The target is dolichyl-phosphate beta-glucosyltransferase from Acidobacteriota, possibly a single domain of it.

Target sequence: MHSPRLSVVIPAFNEAGRLPQTLERIAAYLTAKAELLPAEVVVVNDGSTDATAAVASAWQPPPGLSLVLHSLPQNRGKGAAVRAGLALASGELVLITDADLATPIEELEKLLPYANAVACGSRAVDRRLIFKKQPFLRDRLGRAFNVALRLLGLTQLRDTQCGFKLLPGALARELSAELTFDGFIYDVELLTRAQRRGFAVVEVPVRWAHVEASRVKPLRDGLAMLADALRLRLKLWREGPKACRKGEKRG

Starting nanobody, numbered sequentially: QVQLVESGGGLAKPGGSLRLSCVATGTISSINTMGWYRQAPGKDRELVAEILSSGSTFYADSVKGRFTISRDDAKNAVYLQMSDLKSEDTAVYYCNIWLATRRGLTIGLDEYWGQGTRVTVSS

Predicted starting complex, target first:
Amino acid sequence: MHSPRLSVVIPAFNEAGRLPQTLERIAAYLTAKAELLPAEVVVVNDGSTDATAAVASAWQPPPGLSLVLHSLPQNRGKGAAVRAGLALASGELVLITDADLATPIEELEKLLPYANAVACGSRAVDRRLIFKKQPFLRDRLGRAFNVALRLLGLTQLRDTQCGFKLLPGALARELSAELTFDGFIYDVELLTRAQRRGFAVVEVPVRWAHVEASRVKPLRDGLAMLADALRLRLKLWREGPKACRKGEKRG
Amino acid sequence: QVQLVESGGGLAKPGGSLRLSCVATGTISSINTMGWYRQAPGKDRELVAEILSSGSTFYADSVKGRFTISRDDAKNAVYLQMSDLKSEDTAVYYCNIWLATRRGLTIGLDEYWGQGTRVTVSS
Repeated sequence: MHSPRLSVVIPAFNEAGRLPQTLERIAAYLTAKAELLPAEVVVVNDGSTDATAAVASAWQPPPGLSLVLHSLPQNRGKGAAVRAGLALASGELVLITDADLATPIEELEKLLPYANAVACGSRAVDRRLIFKKQPFLRDRLGRAFNVALRLLGLTQLRDTQCGFKLLPGALARELSAELTFDGFIYDVELLTRAQRRGFAVVEVPVRWAHVEASRVKPLRDGLAMLADALRLRLKLWREGPKACRKGEKRG
Repeated sequence: QVQLVESGGGLAKPGGSLRLSCVATGTISSINTMGWYRQAPGKDRELVAEILSSGSTFYADSVKGRFTISRDDAKNAVYLQMSDLKSEDTAVYYCNIWLATRRGLTIGLDEYWGQGTRVTVSS
């Protein structure tokens, strides 16, 4: 059996309107990049109530690409969809990306130099964010949350919540068995567990197109994320360092 | 202690050409992305072009087809060949680089900027 060079994992919830265009753009990029082929696109439908699964199923991948479509029976959250996608991804490299392509697929090239690590696209290191001021409260809450993560020893990154990440396929499959959080904190869990296995994490500045339509309720979601961060810290403490030593076998 | 030394700016006539150069000096680790930004009077700084360590390039729509970015890794240099200059290209142009430094299990990309070189396009 031939393993793909790359798996593109796309968690999707109610993305019927965006997904066909997203798949077309990914296909156009990948078919022009012979070094990344063969590739698979893994769409994880997180219990959508619209035609998301149907539009994904109708997509006919061009030569060199294949589709893996997996539907969760109900909406469980982005972390659950990503975890399922990582378990299904068979590529030597795995890219996690959002269905809205807020980060253009072409930015993958910036992450490829770090294919032996977990490379995260980051909006926080780009000084051009000054040109696109977000609401003051949302910006302040995001910074406060990051400080809380650093105090808990869960990150050294400026932006842990970007949905554009590249990692080794073997690591992705191992993490799929370890990831436990279904909500937005899954990003932090993924990065923390990768580091505990001895993998480096890199924050790579990427272009980010503002995509309006966030339905996030800042206060409610922020409190839930903080509670999950505390649960993650406690879970890692109970597991101890030995549970996260898989990466040491490689070096 | 990394310094970016820019050159090549100045006056040009519409339709003319200029070539900007930027050389990084000091303790240079691994250079990841190199690029050029510009800031016109009264406007925000905007990306003009960037070039990756792979040689792949990206251009803003306003300069696509007219400007060419290139890099010379042996000299730690990045260049911007500007052709068919227009008055709206008048701005201060800034060199930008990202250096990758490993810090344990985190790879940090640190951003450096040049002081800027003025380009003025007028008849």

All structures and outcomes here are computed predictions, and none comes from a binding experiment.

## Variant 1: position 98

Problem: What follows from mutating tryptophan 98 to isoleucine in the binder's CDR3?

Solution: The predicted effect is negative. Trp98 rests against target Val125 and Pro205, whereas the variant cannot be placed reliably. Isoleucine is also hydrophobic, but probably covers too little of this surface. The starting design remains the reference, the best so far.

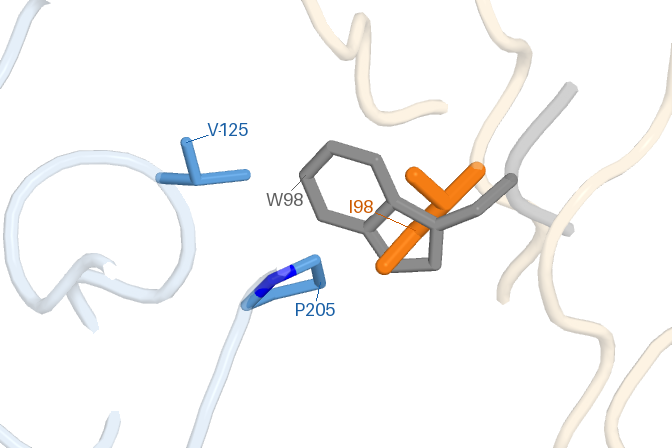
Tryptophan 98 to isoleucine near Val125 and Pro205, with the old side chain gray, the new one orange and target residues blue. The close-ups each come from a single predicted structure, whose polar contacts are dashed; the discussion ignores those that don't recur across predictions.

## Variant 2: position 107

Problem: How does isoleucine 107 to valine, in CDR3, fare?

Solution: It has a negative predicted effect and is dropped. Ile107 contacts target Tyr114, Ala200 and Val202, and pairs its backbone with Val201. Valine leaves the binding arrangement uncertain, perhaps because, one carbon shorter, it underfills this patch.

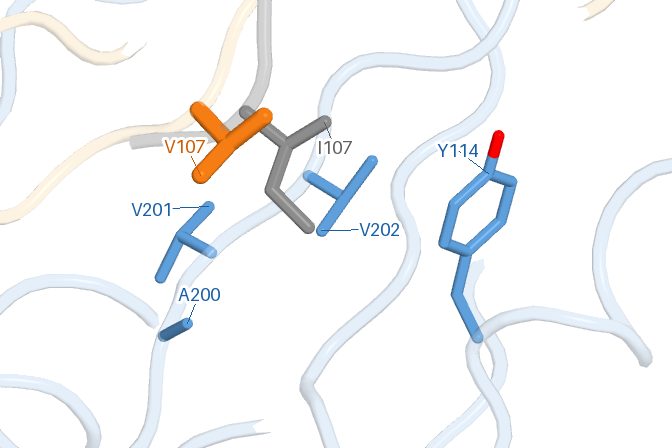
Isoleucine 107 to valine beside target Tyr114, Ala200, Val201 and Val202.

## Variant 3: position 105

Problem: What does leucine 105 to tyrosine do in CDR3?

Solution: The predicted effect is negative, so leucine stays. Leu105 lies against target Gln195 and Gly198, while its backbone hydrogen-bonds to Gln195 and Val201. No dependable complex emerges with tyrosine, whose rigid ring may disturb that close fit.

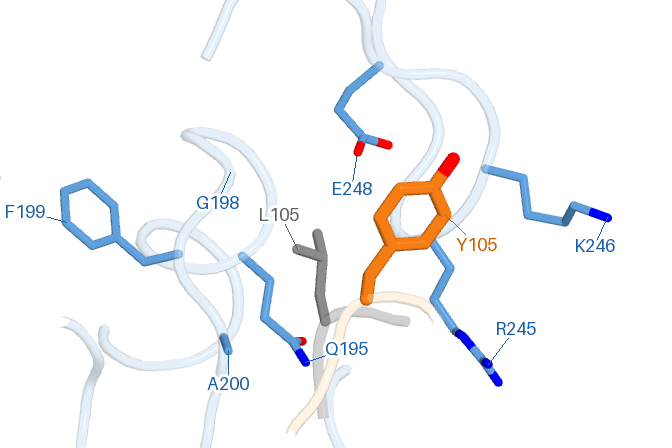
Leucine 105 to tyrosine near target Gln195, Gly198, Phe199 and Ala200.

## Variant 4: position 56

Problem: In CDR2, what comes of serine 56 to asparagine?

Solution: A negative effect is predicted, and the reference stands. Ser56 hydrogen-bonds to target Glu109, but the variant has no trustworthy placement. Asparagine can also donate hydrogen bonds, so its longer reach or different geometry may be responsible.

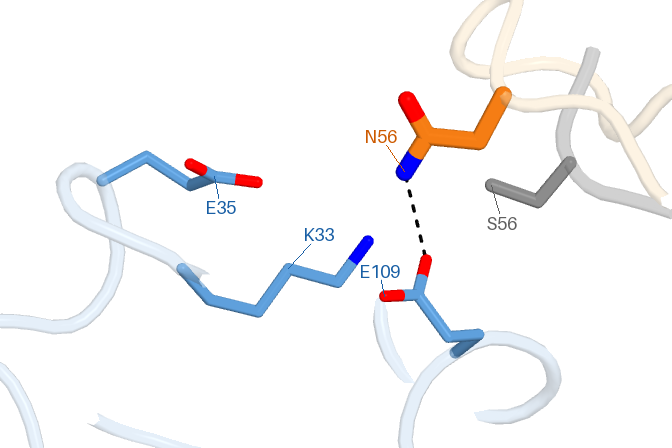
Serine 56 to asparagine near target Lys33, Glu35 and Glu109.

## Variant 5: position 106

Problem: How does the design respond to threonine 106 to serine in CDR3?

Solution: The predicted effect is negative, and threonine is retained. Thr106 hydrogen-bonds to target Gln156. Serine keeps the hydroxyl, yet the complex becomes uncertain, suggesting that threonine's methyl helps orient the bond or steady the loop.

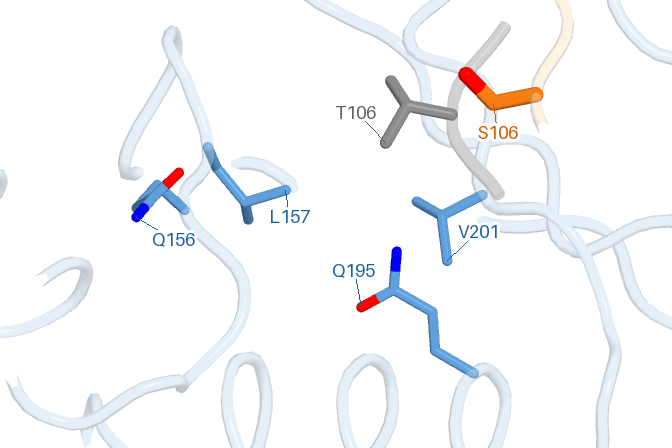
Threonine 106 to serine among target Gln156, Leu157, Gln195 and Val201.

## Variant 6: position 108

Problem: What is the effect of glycine 108 to leucine in CDR3?

Solution: It is predicted to be positive, making this variant the reference. Gly108 has no lasting target contact. Leu108 grazes target Gln156, and the binder's Thr106 now nestles against that glutamine too. Replacing flexible glycine may help hold the loop in its binding shape.

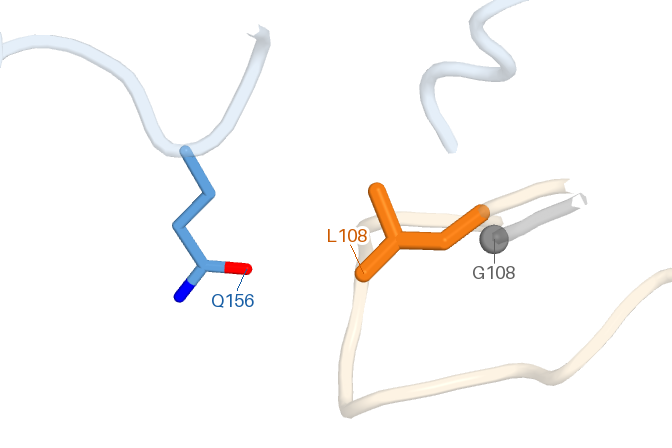
Glycine 108 to leucine beside target Gln156.

## Variant 7: position 32

Problem: What happens in CDR1 with asparagine 32 to histidine?

Solution: The predicted effect is positive, and histidine joins the reference. Asn32 hydrogen-bonds to target Tyr114. His32 keeps that bond and also presses against Tyr114 and Lys110, so the gain plausibly comes from a ring offering both polar atoms and a flat surface.

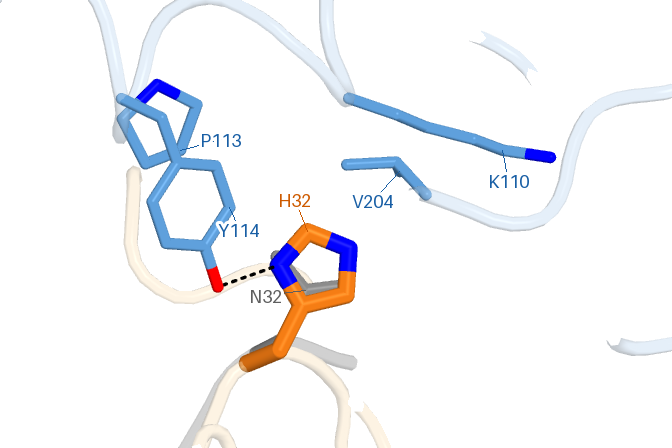
Asparagine 32 to histidine near target Lys110, Pro113, Tyr114 and Val204.

## Variant 8: position 100

Problem: How does alanine 100 to proline, in CDR3, compare?

Solution: Its predicted effect is positive, and it is carried forward. Ala100 sits against target Tyr114, which Pro100 only brushes. Elsewhere, binder His32 trades its hydrogen bond to Tyr114 for one to the target's Lys110 backbone. Binder Tyr37 meets target Arg128, and binder Glu50 regains a salt bridge to Lys110. Proline may act by stiffening the loop and adjusting how the whole binder sits.

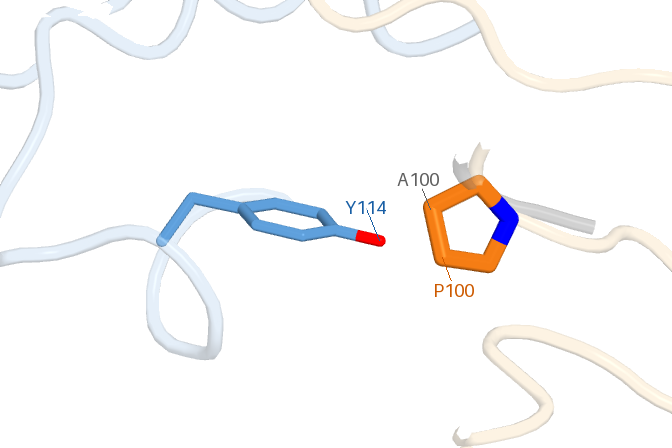
Alanine 100 to proline beside target Tyr114.

## Variant 9: position 101

Problem: What does threonine 101 to arginine bring to CDR3?

Solution: The predicted effect is about neutral, so the reference is unchanged. Neither side chain holds a contact with the target, which probably explains why the added size and charge matter little.

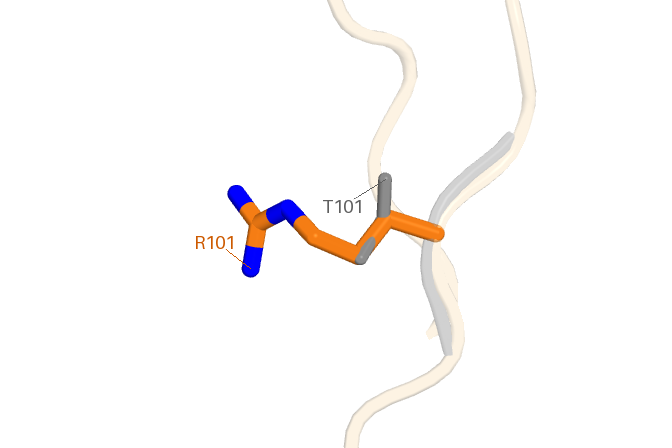
Threonine 101 to arginine, with no target residue near enough to draw.

## Variant 10: positions 105, 106 and 107

Problem: What results from combining leucine 105 to isoleucine, threonine 106 to valine and isoleucine 107 to leucine in CDR3?

Solution: The predicted effect is strongly negative, and all are discarded. In the reference, this stretch pairs its backbone with target Val201 and Glu203 and covers Ala200 and Val202, while Thr106 hydrogen-bonds to Gln156 and Gln195. The variant finds no reliable fit. Valine lacks the hydroxyl and the other mutations shift side-chain branching, but their shares of the loss cannot be separated.

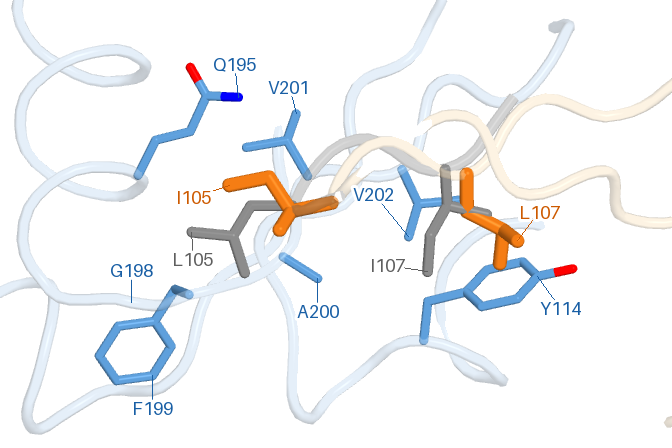
Leucine 105 to isoleucine and isoleucine 107 to leucine near target Tyr114, Gln195, Ala200, Val201 and Val202.

## Variant 11: positions 100, 103 and 106

Problem: How do proline 100 to leucine, arginine 103 to serine and threonine 106 to tyrosine fare together in CDR3?

Solution: A large negative effect is predicted, and the reference holds. Pro100 and Arg103 only skim target Tyr114 and Gln156, respectively, while Thr106 bonds to Gln156 and Gln195. The variant's placement is unresolved. Tyrosine may crowd the glutamines, or losing proline may loosen the loop, but no cause is isolated.

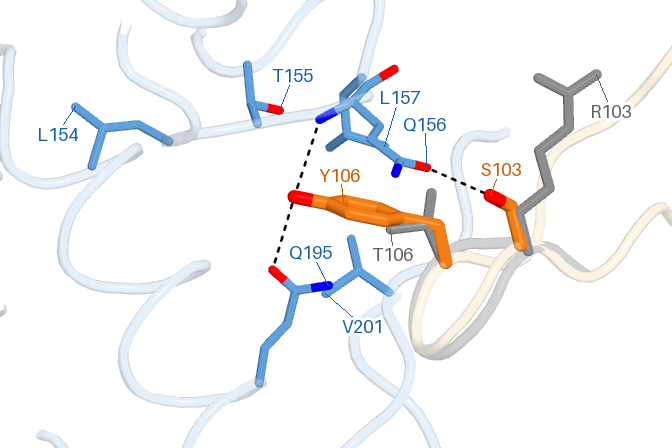
Threonine 106 to tyrosine and arginine 103 to serine near target Thr155, Gln156, Leu157 and Gln195.

## Variant 12: positions 33, 56 and 101

Problem: What follows from threonine 33 to serine in CDR1, serine 56 to proline in CDR2 and threonine 101 to arginine in CDR3?

Solution: Together their predicted effect is positive, and all enter the reference. Binder positions 33 and 101 make no steady target contact before or after. Pro56 leans on target Glu109, and the hydrogen bonds to it from binder Ser56 and Ser54 disappear. Binder His32 switches its bond from the target's Lys110 backbone back to Tyr114, and binder Phe58 settles against Lys110. Compact proline may suit CDR2, but neither it nor Ser33 is tested alone.

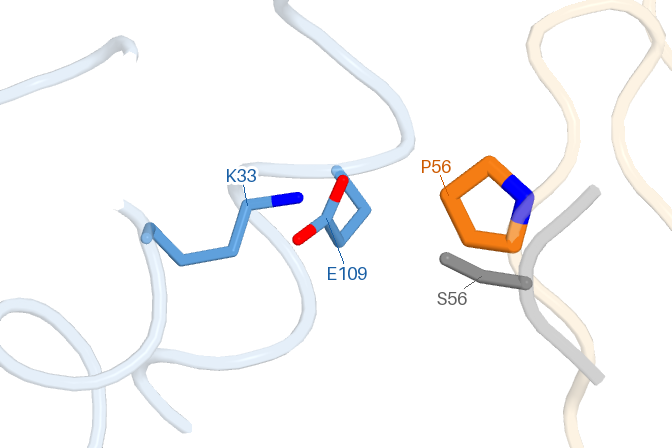
Serine 56 to proline near target Lys33 and Glu109.

## Variant 13: positions 56, 103 and 109

Problem: What comes of proline 56 to arginine in CDR2, with arginine 103 to serine and leucine 109 to tyrosine in CDR3?

Solution: The set has a strongly negative predicted effect and is dropped. In the reference, Pro56 contacts target Glu109, Arg103 grazes Gln156, and Leu109 covers Val204 and Pro205. No convincing complex forms, although Arg56 could in principle pair with the glutamate. Extra bulk at binder position 56 or 109 is a possible cause.

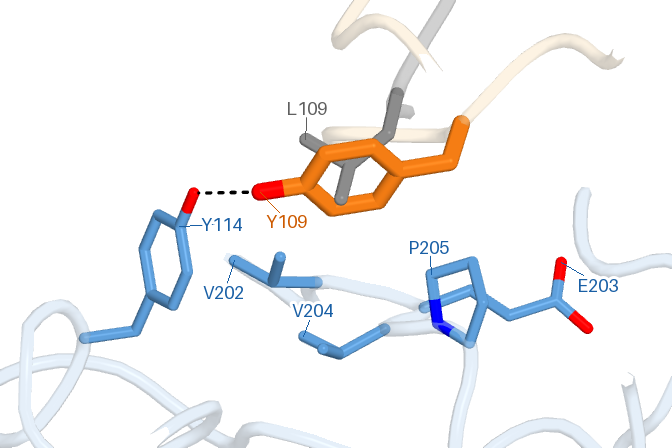
Leucine 109 to tyrosine near target Tyr114, Val202, Val204 and Pro205.

## Variant 14: position 32

Problem: In the current reference, what does histidine 32 to asparagine do in CDR1?

Solution: The predicted effect is negative and large, so histidine stays. Asn32 still touches and hydrogen-bonds to target Tyr114, but lacks histidine's contact with Lys110. Together with variant 7, this suggests that the ring's wider coverage matters beyond the hydrogen bond.

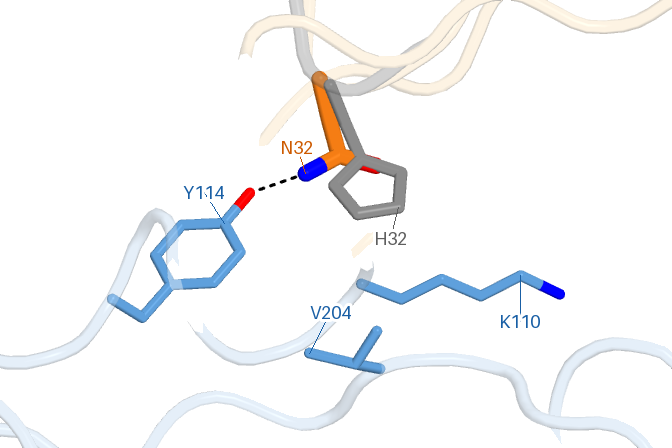
Histidine 32 to asparagine near target Lys110, Tyr114 and Val204.

## Variant 15: positions 54, 58 and 109

Problem: What is the result of serine 54 to asparagine and phenylalanine 58 to leucine in CDR2, plus leucine 109 to glutamate in CDR3?

Solution: The predicted effect is strongly negative, leaving the reference in place. There, Ser54 brushes target Glu109 and Pro113, Phe58 lies against Lys110, and Leu109 covers Val204 and Pro205. The variant cannot be positioned with certainty. A charge on that hydrophobic patch is a plausible cost, though the other mutations may contribute.

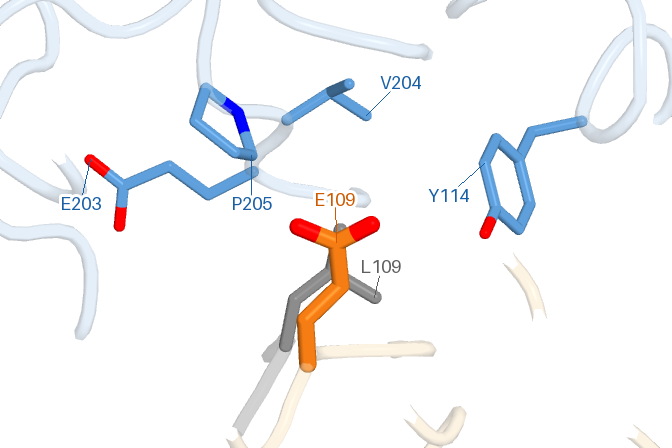
Leucine 109 to glutamate, overlaid on the reference's pose, near target Tyr114, Glu203, Val204 and Pro205.

## What this target favors

The best design is variant 12, carrying His32, Ser33, Pro56, Pro100, Arg101 and Leu108. Its predicted improvement over the start is large, and its interface is modelled with confidence.

Final sequence: QVQLVESGGGLAKPGGSLRLSCVATGTISSIHSMGWYRQAPGKDRELVAEILSSGPTFYADSVKGRFTISRDDAKNAVYLQMSDLKSEDTAVYYCNIWLPRRRGLTILLDEYWGQGTRVTVSS

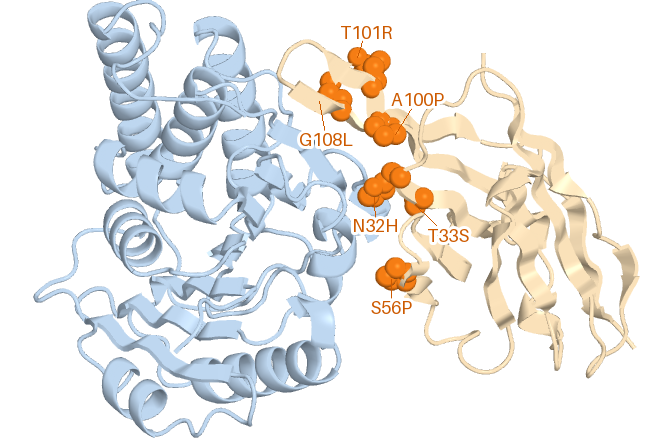
The final complex, with the target pale blue, the binder pale orange and side chains that differ from the start as orange spheres.

The predictions favor a CDR3 that pairs its backbone with the target strand at Val201 and Glu203. Binder Leu105, Ile107 and Leu109 supply aliphatic side chains along it, Thr106 offers a hydroxyl to target Gln156 and Gln195, and Trp98 spreads a large ring over target Val125, Asp126 and Pro205. Leu108 and Pro100 help despite little direct contact, possibly by shaping the loop.

Around target Glu109, Lys110 and Tyr114, the models favor histidine at binder position 32, accompanied by Glu50's salt bridge and nonpolar contacts from Leu52, Pro56 and Phe58. Binder Tyr37, Glu111 and Trp113 engage target Arg128, though their importance is untested.

The predictions argue against smaller side chains at binder positions 98, 106 and 107, tyrosine at 105, and asparagine at 32 or 56. Tyrosine or glutamate at 109 also looks unfavorable, on evidence from combined mutations only.